The target is an aldo/keto reductase family oxidoreductase from Lactobacillales: MTQQVEKSLQRLGTDYLDIFYIHYPDQDTPKAEVVGALQRLKEAGKIRAIGLSNFSLAQVKEANADGYVDVVEDEFSLLHQQNARDLMPYLKEQGISFVPYFPLASGLLTGKYDQATSFPADDIRSTMADFFEPRFGKICGALAVVRTIAASHGATVSQVVLAWYMQNPLITAVIPGAKQPDQVIQNAAALQLELTPSEYQTIEEAFAGFK

The starting design is a minibinder of 69 residues: SEANRRRVEAIKALAELRFAQNGYGDWEKVDEEEIRVGDGKYSVILYKLRRKDDPSDVEYAFILARLPN

This is the structural model for those sequences.
């Protein structure tokens, strides 16, 4: 286990030797033993943190038997809220950071698509369930609520969605992937947008069918 | 606080791994800055990245984090 982690770090290059290792679950290895080995590497200064991705709640609990798990990255967005039922509350209770992946649902939560939108057959979005009826129409309907709130703030739909995530107590951080300076400024502006409790609740209710 | 320091370190480590996996593996971090916003409720962790094979090529990445005390 430790040798495999060290070899993986060496393959990733010297500039990233301090980057923590996120382990996809291994059915053959007890999870607490894996995390215990990672904790020894962290104490030796070879990794900075211990992260998990794509673990079930039961697997996270097993991996966290000694309290060594630092961060979990897993799917969460307004359209895919299953992890808010049990995993994310457990992480909050344990002081484990949660970072969602796909927080903008492959662009759906930017508000740039509507029911007239179509994709070529070779586009990955032509196969994603979120773009198929009746689900897509329900998503567009919920986004109309977000669009109204965004207009009242002079903000984009993306900014309102990011603000909702940052005000969600179950979410520790979001990594929006902005690359150009103007995109960085636009995404950081979401932190200046404060949703009222009523606006937060209105968004939550509009997306309640996706829990 | 110690809990917030643990959170920031883990979030930064995860973000740096994701940057490398998402096309920035040939880039190096040349600077980082943490800016507290929203009366200290939030942090923007800003990364300046430079392409290893073209040092004039600079991009920025960031993390939006909520850091309760």
């Amino acid at each position: 286990m430790t040798q495999q982690v060290e070899k993986s770090l060496q393959r990733l290059g010297t500039d990233y030797l301090d980057i923590f290792y996120i382990h996809y679950p291994d059915q053959d290895t007890p999870k607490a033993e894996v995390v215990g080995a990672l904790q020894r590497l962290k104490e030796a200064g070879k990794i900075r943190a211990i992260g998990l991705s794509n673990f079930s709640l039961a697997q996270v609990k097993e991996a966290n038997a000694d309290g060594y798990v630092d961060v979990v990255e897993d799917e969460f967005s307004l359209l895919h809220q299953q992890n808010a039922r049990d995993l994310m509350p457990y992480l909050k209770e344990q002081g484990i950071s949660f970072v969602p992946y796909f927080p903008l649902a492959s662009g759906l939560l930017t508000g740039k698509y509507d029911q007239a939108t179509s994709f070529p057959a070779d586009d990955i979005r032509s196969t994603m369930a979120d773009f198929f009826e009746p689900r897509f129409g329900k998503i567009c309907g919920a986004l109309a609520v977000v669009r109204t709130i965004a207009a009242s703030h002079g903000a984009t739909v993306s900014q309102v969605v990011l603000a909702w995530y940052m005000q969600n107590p179950l979410i520790t951080a979001v990594i929006p992937g902005a690359k150009q300076p103007d995109q960085v400024i636009q995404n950081a502006a979401a932190l200046q947008l404060e949703l009222t409790p009523s606006e937060y609740q209105t968004i939550e209710e509009a997306f309640a069918g996706f829990k | 606080s110690e809990a917030n320091r643990r959170r920031v370190e883990a979030i930064k480590a995860l973000a740096e791994l994701r940057f490398a996996q998402n096309g920035y593996g040939d880039w190096e971090k040349v600077d980082e800055e943490e800016i507290r916003v929203g009366d200290g409720k939030y942090s923007v962790i800003l990364y300046k990245l430079r392409r290893k094979d073209d040092p004039s090529d600079v991009e920025y990445a960031f993390i939006l984090a909520r850091l309760p005390n």

The binder's helix lies across target strand residues including Ile19, Glu73 and Val99. Its third strand pairs with a target loop running from Thr172 to Lys179, and its sheet meets target helices around Met166, Val184 and Leu191. All structures and effects on binding here are computed judgments of a modelled interface, not measurements. Each mutant is built on the best design so far, called the reference, and all mutations are in the binder.

Following glycine 40 to arginine, how does the binder compare with the reference? It is predicted to bind better. Glycine, on the second strand, has no lasting contact, whereas arginine reaches target Gln167 and forms a salt bridge with target Glu194. Pairing with that negative charge probably explains the gain, and this mutant becomes the reference.

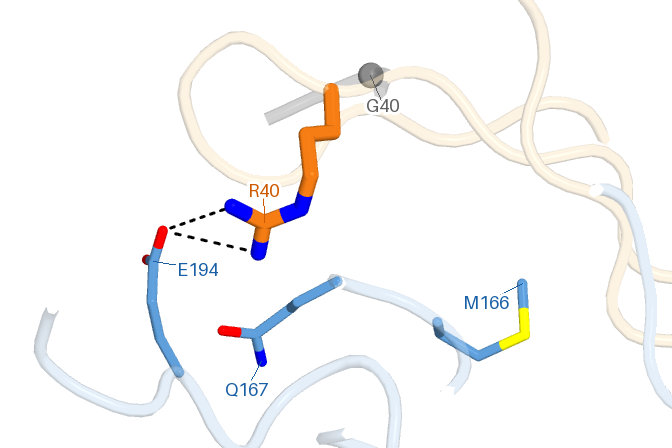
Glycine 40 to arginine near target Met166, Gln167 and Glu194, with the old residue gray, the new one orange and the target's residues blue. Only one of the repeated predictions is pictured each time, with dashes for its possible hydrogen bonds; a bond that most other predictions lack is treated as absent in the text.

Does combining alanine 13 to threonine, tyrosine 42 to leucine, valine 58 to tyrosine and phenylalanine 62 to valine help or harm binding? Neither, really, by prediction. Thr13 loses alanine's snug fit, and Leu42 gives up a hydrogen bond to the backbone of target Met166. Binder Arg40 picks up a bond to that backbone, which may compensate. The reference stays.

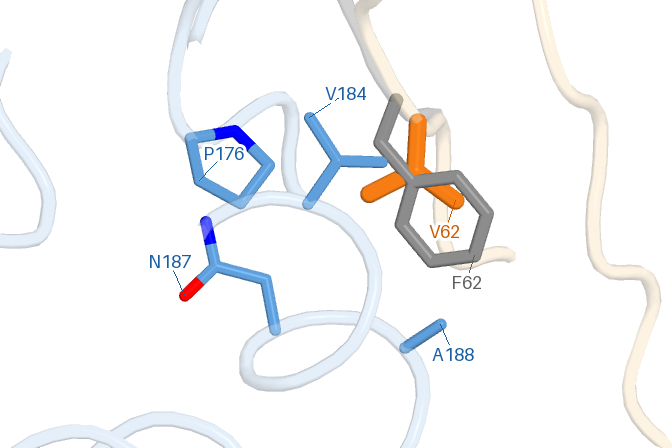
Phenylalanine 62 to valine, beside target Val184, Asn187 and Ala188.

How does binding shift, if at all, with alanine 13 to isoleucine, glutamate 16 to lysine, arginine 18 to histidine and arginine 40 to tyrosine? Predicted binding shifts sharply downward. Ile13 keeps alanine's partners, but the other mutations remove salt bridges to target Arg48, Glu73 and Glu194. Lost charge pairing is a likely cause, though no single mutation can be blamed.

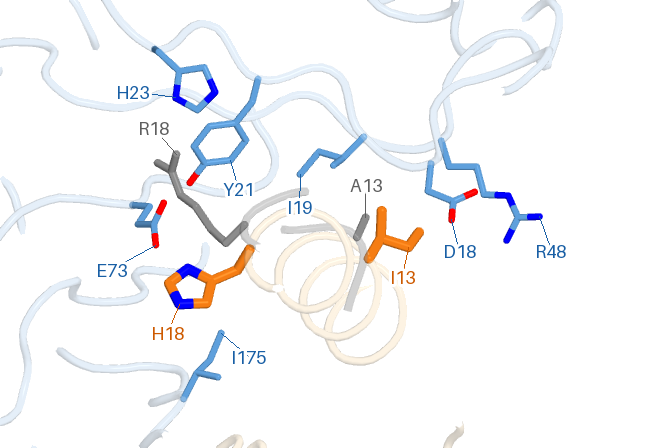
Alanine 13 to isoleucine and arginine 18 to histidine, with target Ile19, Arg48 and Glu73.

If glutamine 21 to alanine, tyrosine 42 to asparagine, glutamate 59 to lysine and tyrosine 60 to leucine went in, would the complex be more or less stable? Much less stable, as modelled. Asn42 loses tyrosine's packing and hydrogen bond with target Met166, and Lys59 puts a positive charge where glutamate lay against target Lys179. These changes may outweigh Leu60's added contacts.

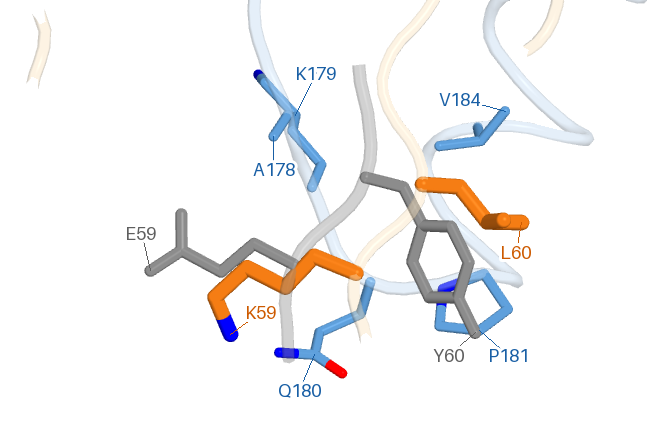
Tyrosine 60 to leucine and glutamate 59 to lysine, near target Lys179, Pro181 and Val184.

After leucine 14 to isoleucine, how does the binder compare with the reference? It is predicted to bind worse. From the helix, leucine nestles against target Tyr21, Glu73 and Val99, while isoleucine meets target Val71 instead. The two are equal in size, so branching closer to the backbone seems to spoil the fit.

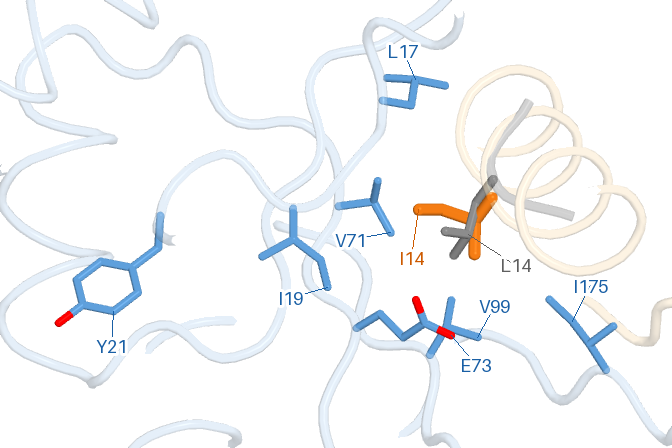
Leucine 14 to isoleucine, among target Tyr21, Val71, Glu73 and Val99.

Put plainly, does glutamate 16 to arginine help or harm? It harms predicted binding. On the helix, glutamate pairs with target Arg48 while sitting near the negative target Asp18. Arginine reverses this, pairing with the aspartate and facing a like charge. Here, trading one salt bridge for another is apparently an uneven exchange.

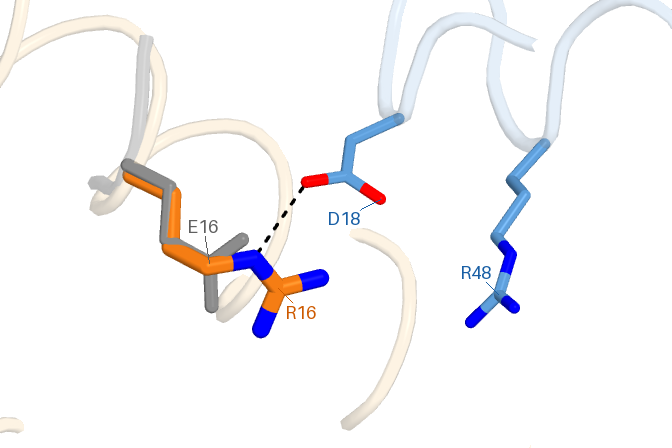
Glutamate 16 to arginine, beside target Asp18 and Arg48.

Can you tell how binding shifts with arginine 18 to histidine alone? It shows no clear predicted shift. Arginine, on the helix, rests on target Tyr21 and forms a salt bridge with target Glu73. Histidine offers that glutamate a hydrogen bond, which may be an adequate substitute. The reference keeps arginine.

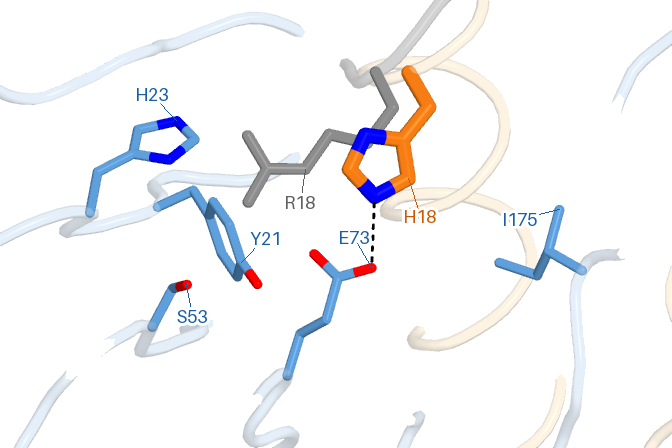
Arginine 18 to histidine, near target Tyr21 and Glu73.

With alanine 13 to glycine and glutamate 16 to serine, would the complex be more or less stable? Far less stable, the prediction says. Alanine's methyl group fits against target Asp18, Ile19 and Arg48, but glycine only grazes the first two, and serine loses the salt bridge to the third. Glycine may also loosen the helix.

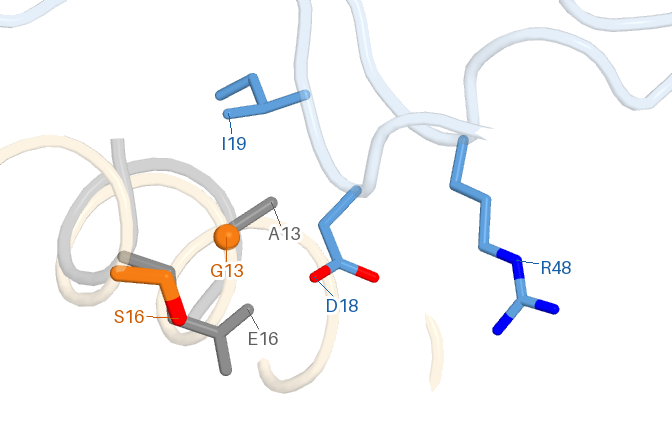
Alanine 13 to glycine and glutamate 16 to serine, facing target Asp18, Ile19 and Arg48.

Following glutamine 21 to tyrosine and alanine 65 to threonine, how does the mutant compare? It is expected to bind comparably. Position 21 goes from brushing target His23 to no lasting contact. Thr65 settles against target Ala173, but binder Ile63 slips off target Ile175, perhaps cancelling the benefit. Neither mutation is kept.

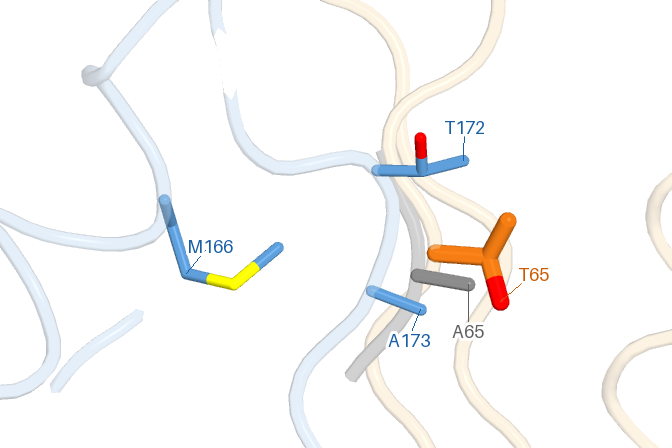
Alanine 65 to threonine, beside target Met166, Thr172 and Ala173.

Does glycine 25 to isoleucine help or harm? Neither, as computed. This first-strand position makes no steady contact with the target in either form, so the added hydrophobic bulk presumably has nothing to grip. Glycine stays.

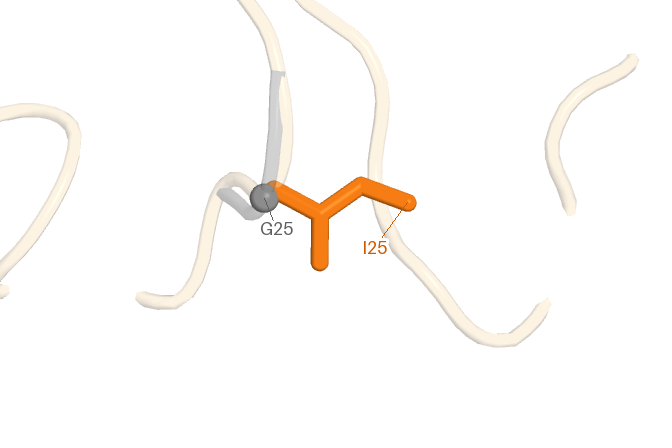
Glycine 25 to isoleucine, with no target residue close enough to draw.

How does binding move, if at all, with tryptophan 27 to methionine? Predicted binding holds about level. Neither side chain engages the target from this spot on the first strand, and the contact changes elsewhere bring no clear advantage. The reference is unchanged.

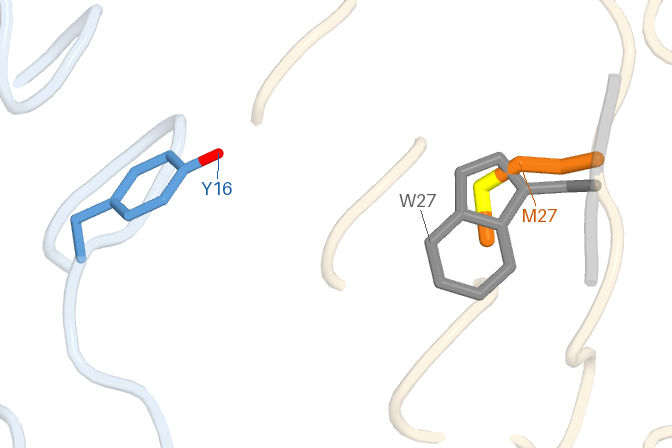
Tryptophan 27 to methionine, with target Tyr16.

If arginine 18 to aspartate and leucine 64 to phenylalanine went in, would the complex gain or lose stability? It is predicted to gain. On the third strand, Phe64 keeps leucine's backbone bond to target Val174 and its contacts with target Met166 and Leu191, and also reaches target Pro176 and Ala188. Asp18 replaces a salt bridge to target Glu73 with a like charge. Fuller hydrophobic packing plausibly outweighs that repulsion, though neither mutation is tested alone. Both enter the reference.

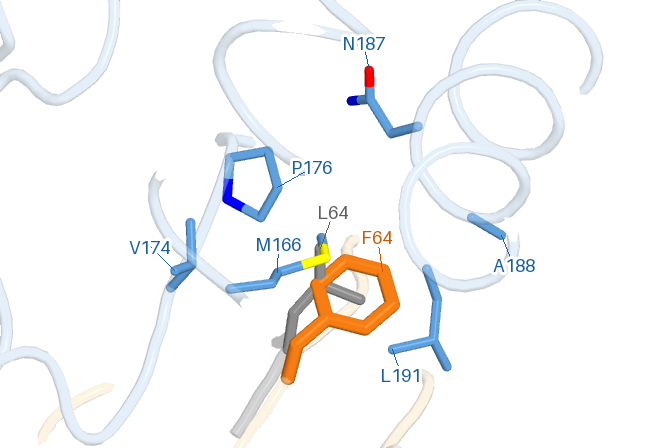
Leucine 64 to phenylalanine, among target Met166, Pro176, Ala188 and Leu191.

After phenylalanine 62 to asparagine, how does the binder compare with this reference? It is predicted to bind far worse. The ring, on the third strand, covers target Val184 and Ala188. Asparagine stays against the valine and bonds to its backbone but leaves the alanine, and several contacts elsewhere lapse. Lost hydrophobic cover may be the cost in this setting.

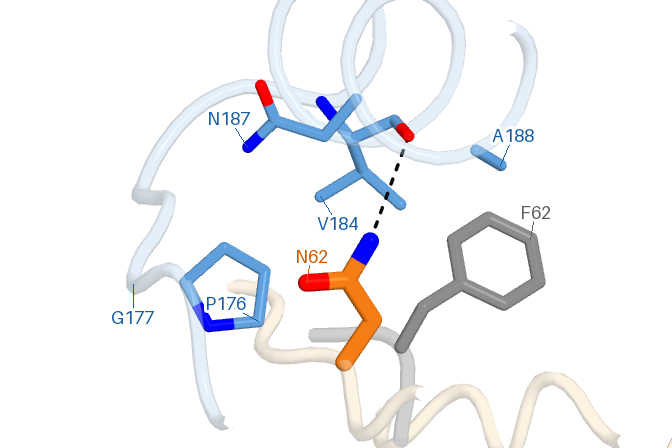
Phenylalanine 62 to asparagine, near target Val184, Asn187 and Ala188.

Do tryptophan 27 to alanine, glutamate 59 to aspartate, phenylalanine 62 to asparagine and alanine 65 to isoleucine together help or harm? They help predicted binding, and all four are carried forward. Asn62 again bonds to target Val184, but now adds a backbone bond with target Pro176 and a hydrogen bond to target Asn187. Asp59 gains a salt bridge with target Lys179, Ile65 firms up a faint contact with target Ala173, and position 27 stays off the interface. Since asparagine alone fares so poorly, its companions appear to change how it sits, or to make up for it.

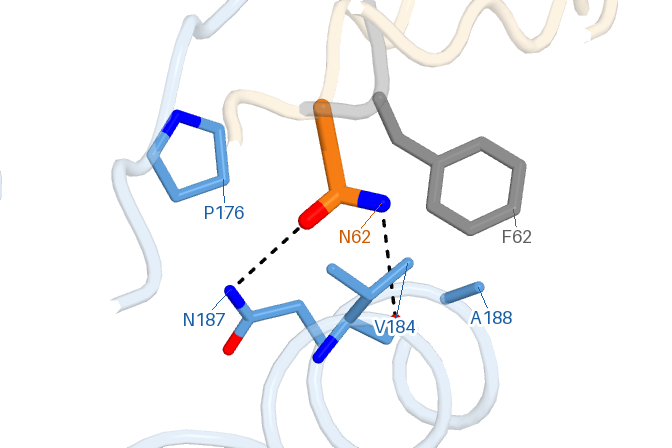
Phenylalanine 62 to asparagine, with target Pro176, Val184 and Asn187.

Which way, if any, does binding shift with arginine 7 to lysine, glutamate 9 to tryptophan, asparagine 62 to aspartate and arginine 66 to proline? Downward, by prediction. Lys7 still meets target Thr172, but Trp9 loses the salt bridge to target Arg48, and Asp62 drops the bonds to target Val184 and Asn187. Proline, lacking an amide hydrogen, keeps none of Arg66's bonds to the target backbone. Any of these losses could contribute.

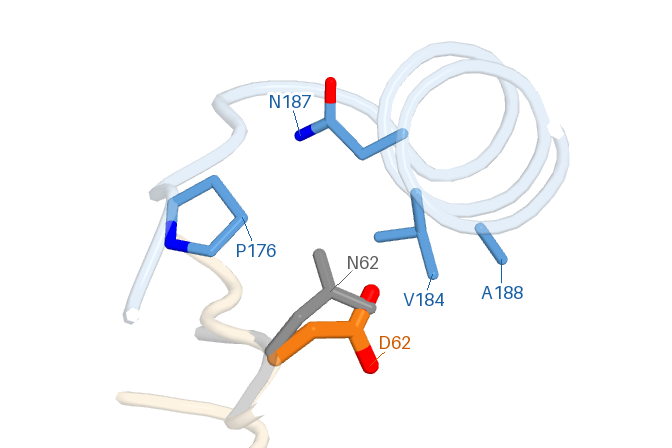
Asparagine 62 to aspartate, beside target Pro176, Val184 and Asn187.

Would glutamate 9 to phenylalanine, alanine 13 to tyrosine, aspartate 57 to arginine and aspartate 59 to asparagine make the complex more or less stable? Less stable, as modelled. Tyr13 keeps alanine's partners, and loop position 57 has little contact to lose. The likelier cause is that neutral Phe9 and Asn59 cannot keep the salt bridges to target Arg48 and Lys179.

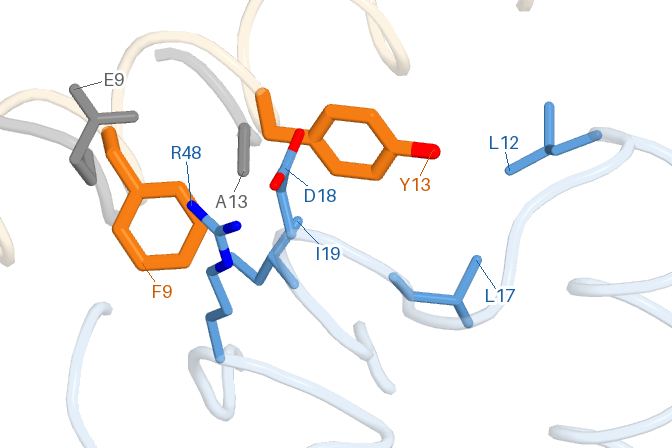
Alanine 13 to tyrosine and glutamate 9 to phenylalanine, near target Asp18, Ile19 and Arg48.

Following alanine 15 to phenylalanine, leucine 46 to histidine, isoleucine 63 to lysine and isoleucine 65 to asparagine, how does the mutant compare? Its computed binding is far worse. Phe15 gains packing against target Val99 and Ile175, and His46 still meets target Val184. However, Lys63 and Asn65 only skim target Ile175 and Ala173, where the isoleucines sat firmly. Polar side chains probably suit this nonpolar patch poorly.

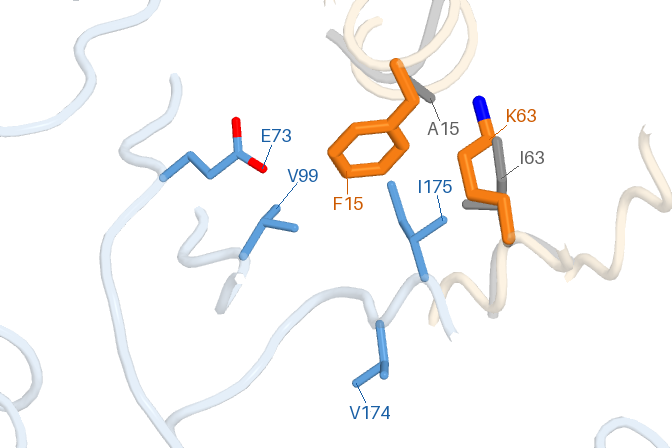
Alanine 15 to phenylalanine and isoleucine 63 to lysine, with target Val99, Val174 and Ile175.

Does combining arginine 7 to serine, valine 37 to histidine, phenylalanine 64 to glycine and arginine 66 to phenylalanine help or harm? It harms predicted binding. Gly64 and Phe66 preserve the backbone pairing, but glycine vacates the hydrophobic pocket, and Phe66 loses arginine's bonds to target Met166, Asn168 and Ile171. New hydrogen bonds from Ser7 to target Ser97 and from His37 to target Leu191 seem too little to compensate.

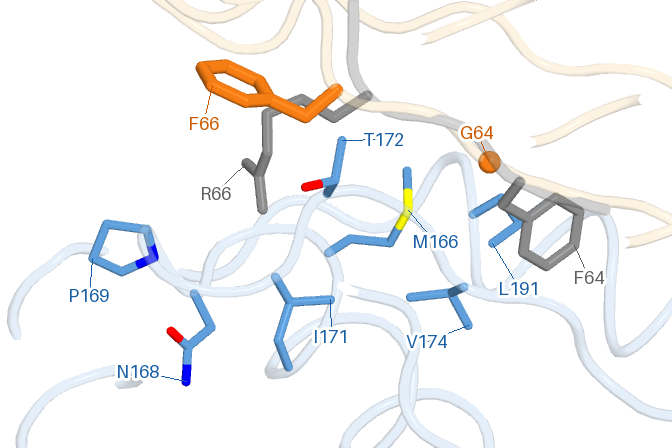
Phenylalanine 64 to glycine and arginine 66 to phenylalanine, among target Met166, Thr172, Val174 and Leu191.

The best design overall carries Asp18, Ala27, Arg40, Asp59, Asn62, Phe64 and Ile65. It is predicted to bind far better than the start, with a confidently modelled interface.

Its sequence is: SEANRRRVEAIKALAELDFAQNGYGDAEKVDEEEIRVGDRKYSVILYKLRRKDDPSDVDYANIFIRLPN

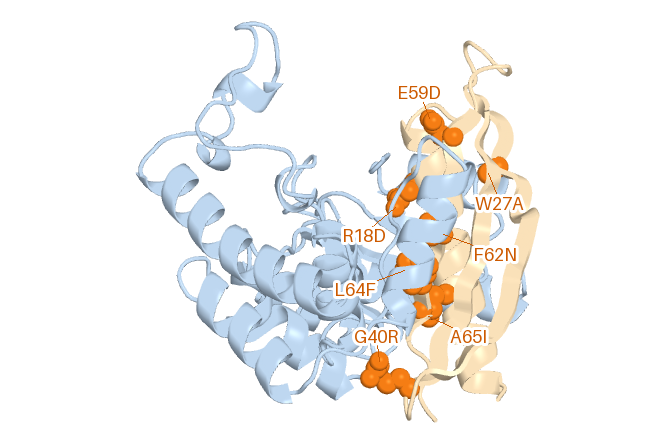
The whole final complex, with the target pale blue, the binder pale orange and side chains that differ from the start as orange spheres.

What does this target want from a binder? The predictions favor a strand paired with the target's loop and supported by hydrophobic side chains: a large one such as Phe64 between target Met166, Pro176 and Leu191, and Ile63 and Ile65 against target Ile175 and Ala173. Binder Tyr42 and Arg66 add hydrogen bonds to the target backbone. Asparagine at binder position 62 is favored only alongside its companion mutations.

Around that core, the predictions favor complementary charges, with Arg40 facing target Glu194 and acidic residues at binder positions 9 and 59 facing target Arg48 and Lys179. On the helix they prefer leucine to isoleucine at 14 and glutamate to arginine at 16, while 18 is more forgiving. They argue against stripping the side chains from 13 and 16 together, and against combinations that empty the pocket at 64, make 63 and 65 polar, or remove the outer salt bridges.